User: What is the target, and where is its site?

Model: It is an XRE family transcriptional regulator from Campylobacter, possibly just one domain. The site runs mainly through helix and loop from a glutamate to a tyrosine, mixing charged side chains with exposed backbone.

User: These are the starting sequences.

Target: MEMIEFEEVLKKTELTKRDFSGLTGVAYQTIINWGSTNKIPPWVSSWLQNYIKSKSYERVKNEVLDIEGIKGD

Antibody Fv: VH: QVQLQQWGAGLLKPSETLSLTCGVYGEFYSNVYYSWVRQPPGKRLEWIGEIFSTGTTLYHPSLKSRVTISLDMSKNQFSLNLTSVTAADTAVYFCARSWIGLRPGLGPWGQGTLVTVSS VL: DIQMTQSPSFVSASVGDRVTITCRASQGVGKRVAWYQQKPGKAPKLVIYAASNLESGVPSRFSGSGSGTEFTLTISSLQPEDFATYYCQHDYDDVSFGQGTKLEIK

This is the structural model for those sequences.
Amino acid sequence: MEMIEFEEVLKKTELTKRDFSGLTGVAYQTIINWGSTNKIPPWVSSWLQNYIKSKSYERVKNEVLDIEGIKGD
Amino acid sequence: QVQLQQWGAGLLKPSETLSLTCGVYGEFYSNVYYSWVRQPPGKRLEWIGEIFSTGTTLYHPSLKSRVTISLDMSKNQFSLNLTSVTAADTAVYFCARSWIGLRPGLGPWGQGTLVTVSS
Amino acid sequence: DIQMTQSPSFVSASVGDRVTITCRASQGVGKRVAWYQQKPGKAPKLVIYAASNLESGVPSRFSGSGSGTEFTLTISSLQPEDFATYYCQHDYDDVSFGQGTKLEIK
């Protein structure tokens, strides 16, 4: 995964590098260093794809809960 | 409702360590930043740093060498330590919470603690 | 480090006036801007989040707009309880605040 692609996916998910750091536990400076080294760990792509799936699932679930009058956290 | 209440010593001498604690009462959420913000007298709000519920921290670059923010999940508390204080660290210190992503900004806030560093 | 520059620093206005406060980011921050109201001796109170969303319990006379580097907070009809200092804030890659705008009611 290239840095440009990583940044594009973050923008689509409405995440910043700060948010990604919080969710994954990777230090913010480590994420910034990916930009200078252009070496993004292979797991990052899979994590982002699973995050996108999780968000799509939560959207559908919340729409169903709204119809039934039940709200999740 | 969620409420934040803060405590700690408000009068320090130069070179001492500032130590404040913020208690989180009510629901303890897992997708939030727990933050410290300060306001010197008559000046702007200044973000000090934050700890995410996973334990990841981020600090203002100018304070990074002196600041530690910690989370105690068993007590629903987070804390600020700022070492080697000077008169420039005199401010009202606030704890606050924010959601990750494009959710609501900083809130709720603690009541604030005036910290005075004698000259 | 992304700087937030707020203007004006001070506003004197009458009840019923329309007040606009602006905030400029030194780099693009998308819609990651919040606005806070702070009264003397109190913690800030969230008014607007994500540039344009009204926080629950905040009167509809408050509105926000902007994206990228330019943001505004507008009070459409100033009320006596709106006397306060207003701050913009971004949370894009770090967190920083504008210098504040003190709003006094004539």

How does the antibody sit?

Model: Heavy Glu50 and light Asp91 form salt bridges with target Arg18, light Arg32 pairs with target Asp19, and heavy Phe52 covers target Gly22 and Leu23. Numbering is sequential along each chain, and each candidate is compared with the baseline, the best design so far. All structures and binding changes here are computed, with no measurement to confirm them.

User: What does heavy N31E/S98G do?

Model: Predicted binding is improved, and both mutations enter the baseline. In CDR-H1, Asn31 only grazes target Leu23, whereas the longer, acidic Glu31 rests against it and forms a salt bridge with target Lys55. Heavy position 98 makes no steady contact either way, and hydrogen bonds shift elsewhere. The new charge pair is a plausible cause, but neither mutation is tested alone.

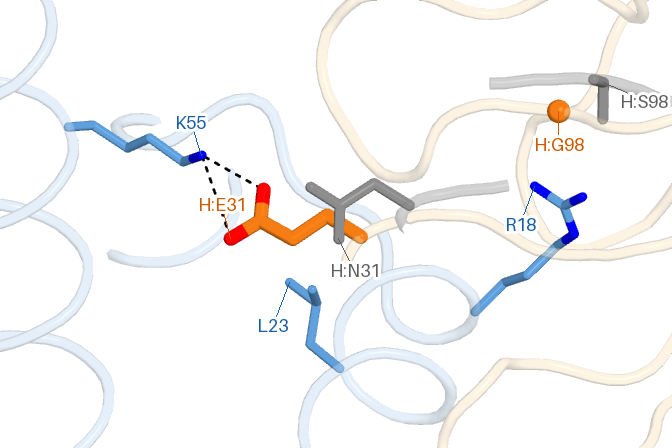
Heavy N31E/S98G near target Arg18, Leu23 and Lys55, with old side chains gray, new ones orange and target residues blue. The close-ups each come from a single predicted structure, whose polar contacts are dashed; the discussion ignores those that don't recur across predictions.

User: And heavy T56V with light D93N?

Model: Predicted binding is unchanged, so the baseline stays. Heavy Val56 trades a hydrogen bond to the target Gly25 backbone for packing. Light Asn93, in CDR-L3, keeps the aspartate's bonds to the backbone of target Lys17 and Arg18 but loses contact with Tyr28.

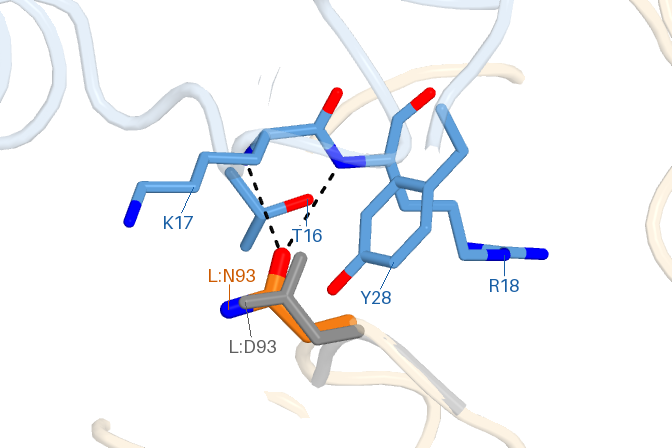
Light D93N beside target Thr16, Lys17, Arg18 and Tyr28.

User: What about heavy T56V alone?

Model: It is predicted to be harmless, but is not kept. Valine resembles threonine without the hydroxyl, and its packing on target Gly25 may offset the lost bond from CDR-H2.

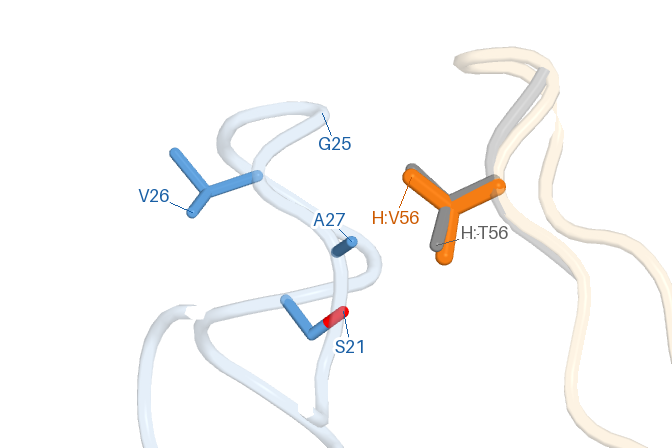
Heavy T56V near target Ser21, Gly25, Val26 and Ala27.

User: How does heavy L102P fare?

Model: It is expected to help, and joins the baseline. Leucine and proline both lie against target Glu14, so the contacts do not explain the gain. Proline restricts the backbone and may steady CDR-H3 in a useful shape.

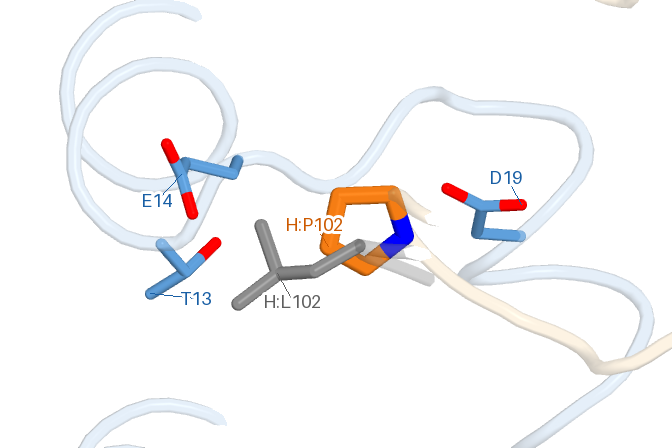
Heavy L102P near target Thr13, Glu14 and Asp19.

User: Heavy I100V with light D93N?

Model: No change in binding is predicted, and neither is adopted. The shorter heavy Val100 still touches target Asp19 and Leu23 but gives up Gly22, while heavy Thr54 picks up contact with Leu23. Light Asn93 preserves its backbone bonds.

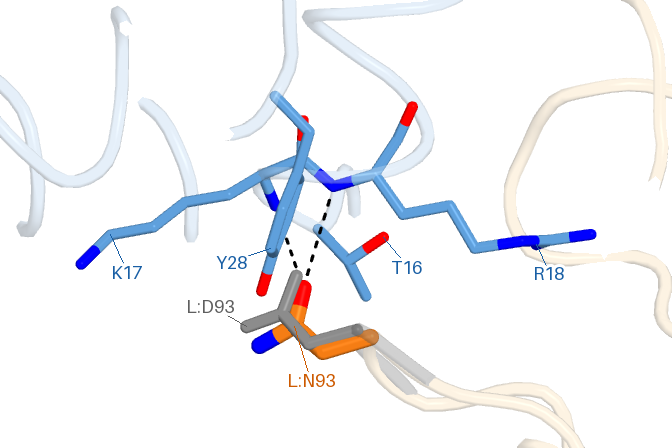
Light D93N with target Thr16, Lys17, Arg18 and Tyr28.

User: What happens with light D93N/D94S?

Model: The pair is predicted to be neutral and is set aside. Asn93 still bonds to the backbone of target Lys17 and Arg18. Ser94 only brushes Arg18, and Asp94 has no steady contact, so neither negative charge appears essential.

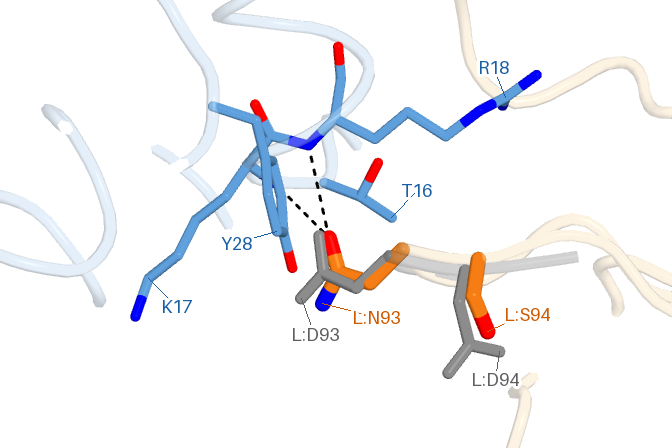
Light D93N/D94S near target Thr16, Lys17, Arg18 and Tyr28.

User: And heavy G107D?

Model: Predicted binding stays level, as does the baseline. This CDR-H3 position has no lasting target contact as glycine or aspartate, so the added charge finds no partner there.

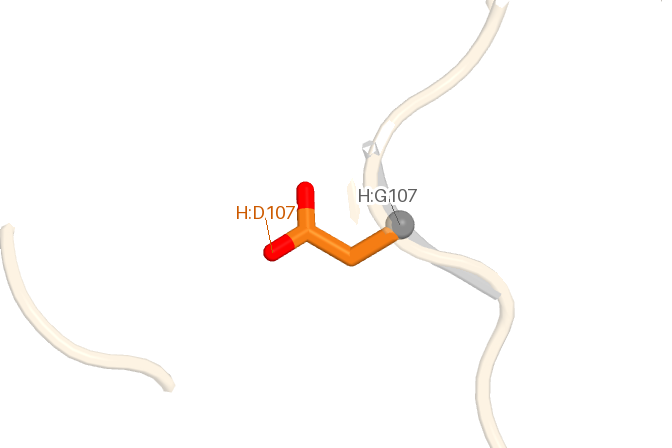
Heavy G107D, with no target residue close enough to draw.

User: What does light D93N do by itself?

Model: It is expected neither to help nor to hurt, and is not retained. Both side chains bond to the backbone of target Lys17 and Arg18, which suggests that hydrogen bonding matters more here than charge.

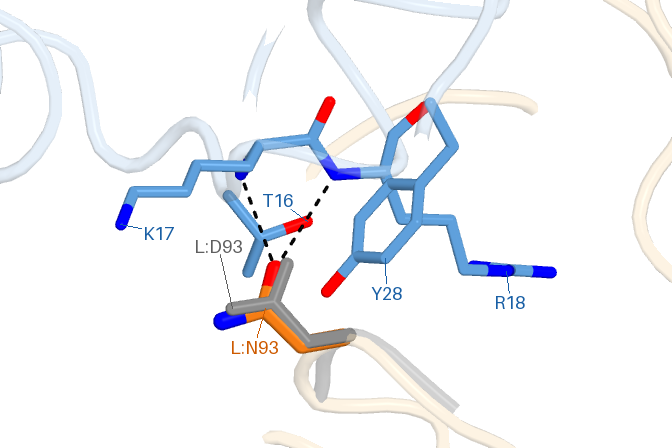
Light D93N alongside target Thr16, Lys17, Arg18 and Tyr28.

User: How about heavy T54K?

Model: There is no predicted gain or loss, so threonine stays. Its bond to the target Gly22 backbone gives way to one from lysine to the Leu23 backbone, and the long side chain lies along Leu23, Thr24 and Gly25. One polar anchor seems to substitute for another.

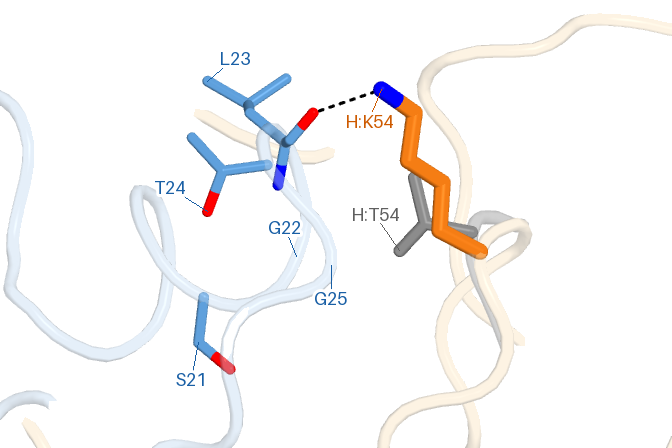
Heavy T54K beside target Ser21 through Gly25.

User: Heavy T54L/P102R with light R32H?

Model: This candidate is predicted to bind far worse and is dropped. Heavy Leu54 has no polar group to bond with target Gly22, and heavy Arg102 loses contact with target Glu14. In CDR-L1, light His32 touches target Thr16 but lacks the arginine's salt bridge to Asp19 and bond to the Glu14 backbone. Heavy Arg103 also approaches the like-charged target Arg18. Any of these could contribute.

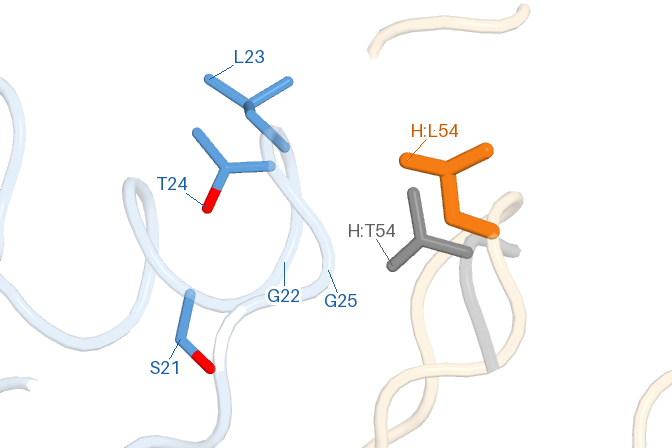
Heavy T54L near target Ser21 through Gly25.

User: What about heavy Y33W/F52W?

Model: Predicted binding is reduced, so the baseline stands. Trp33 packs against target Arg18 where tyrosine makes a hydrogen bond, and Trp52 spreads from target Gly22 onto Arg18 and Asp19. Meanwhile, heavy Glu31 loses its packing on target Leu23, and heavy Ile100 on Asp19 and Gly22. Together, the larger rings may push their neighbors away.

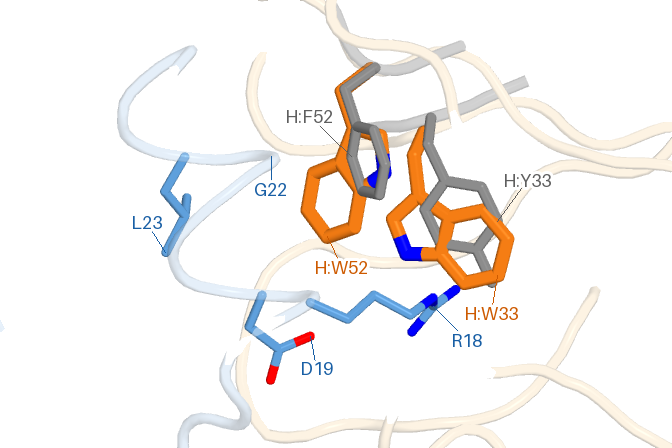
Heavy Y33W/F52W near target Arg18, Asp19, Gly22 and Leu23.

User: And heavy P102L with light R32K/D93E?

Model: The combination is predicted to be harmful and is discarded. Light Lys32 keeps the salt bridge to target Asp19 but loses the Glu14 backbone bond. Light Glu93 retains its backbone bonds and adds a hydrogen bond to target Tyr28. Heavy Leu102 still touches Glu14, but it undoes the helpful proline mutation, so the light mutations cannot be judged separately.

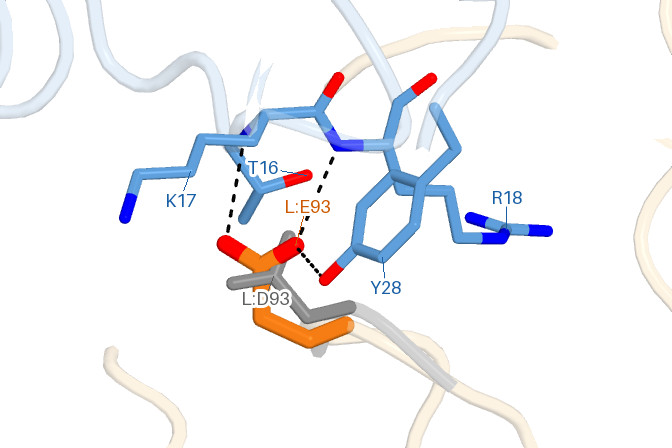
Light D93E beside target Thr16, Lys17, Arg18 and Tyr28.

User: How does heavy F52L with light Y92V fare?

Model: The result is a large predicted loss, and neither is kept. Heavy Leu52 still meets target Gly22, but light Val92 hardly reaches target Thr16, which the tyrosine lies against. Light Arg32 also loses its bond to the target Glu14 backbone. Flat aromatic rings may fit these surfaces better than smaller branched groups, though the blame cannot be divided.

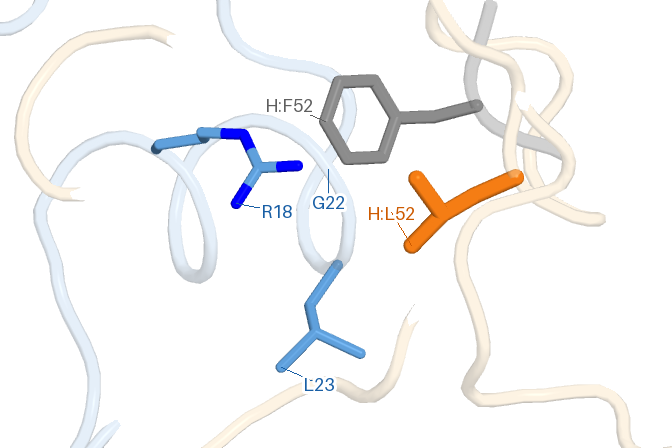
Heavy F52L near target Arg18, Gly22 and Leu23.

User: Heavy L58N with light D93N/D94S?

Model: This candidate is predicted to bind better and becomes the baseline. In CDR-H2, heavy Leu58 packs against target Arg18 and Tyr28, whereas Asn58 only skims them. Light Asn93 keeps its backbone bonds and now rests on Tyr28, light Ser94 makes no steady contact, and light Asp91 loses its packing and backbone bond with Arg18.

The light pair alone is neutral on the same baseline, which points to L58N, perhaps in concert with them. The contacts offer no clear reason, though asparagine may suit these polar surroundings better.

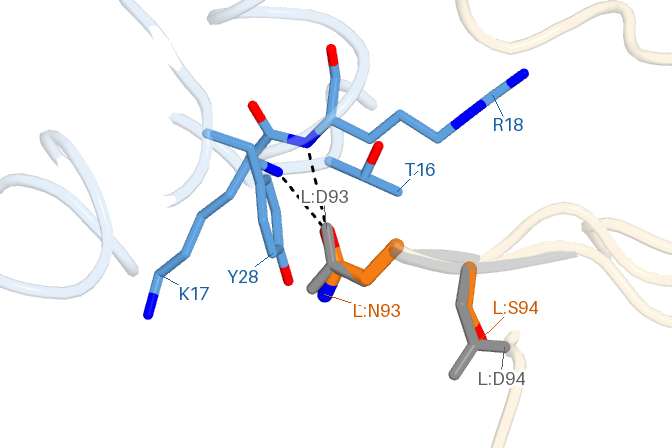
Light D93N/D94S with target Thr16, Lys17, Arg18 and Tyr28.

User: What does heavy I100V/G107D do?

Model: It leaves predicted binding unchanged and is not adopted. Val100 again holds target Asp19 and Leu23 while releasing Gly22, and Asp107 makes no steady contact.

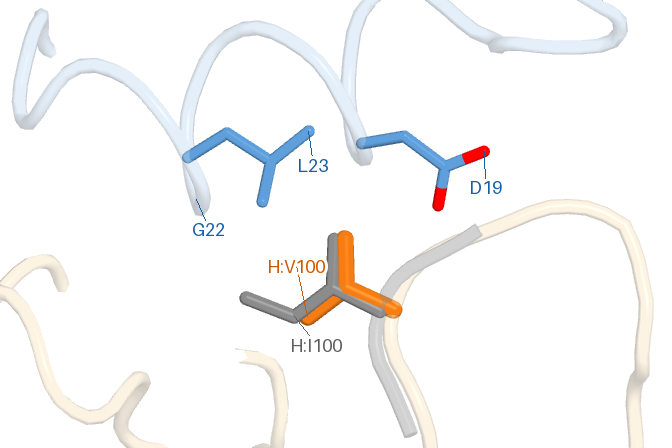
Heavy I100V beside target Asp19, Gly22 and Leu23.

User: Which design is best overall?

Model: The one carrying heavy N31E/L58N/S98G/L102P and light D93N/D94S. It is predicted to bind far better than the starting antibody, with moderate confidence in the modelled interface.

Its sequence is: VH: QVQLQQWGAGLLKPSETLSLTCGVYGEFYSEVYYSWVRQPPGKRLEWIGEIFSTGTTNYHPSLKSRVTISLDMSKNQFSLNLTSVTAADTAVYFCARGWIGPRPGLGPWGQGTLVTVSS VL: DIQMTQSPSFVSASVGDRVTITCRASQGVGKRVAWYQQKPGKAPKLVIYAASNLESGVPSRFSGSGSGTEFTLTISSLQPEDFATYYCQHDYNSVSFGQGTKLEIK

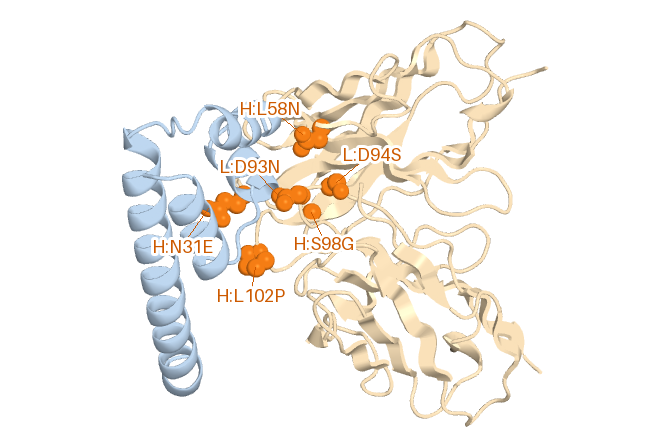
The final complex, with the target pale blue, the antibody pale orange and the mutated side chains as orange spheres.

User: What does this target want from a binder?

Model: The predictions favor complementary charges: heavy Glu50 and light Asp91 for target Arg18, light Arg32 for target Asp19, and probably heavy Glu31 for target Lys55. Exposed target backbone suits polar side chains, with threonine or lysine at heavy 54 and aspartate or asparagine at light 93.

For packing, they favor heavy Phe52 over target Gly22, light Tyr92 on target Thr16, isoleucine or valine at heavy 100, and heavy Pro102 by target Glu14. Asparagine appears preferable at heavy 58, at least alongside light Asn93 and Ser94.

They argue against paired tryptophans at heavy 33 and 52, shrinking the rings at heavy 52 and light 92, and replacing light Arg32 or heavy Pro102. Apart from the preference for proline over leucine, those warnings rest on combined mutations.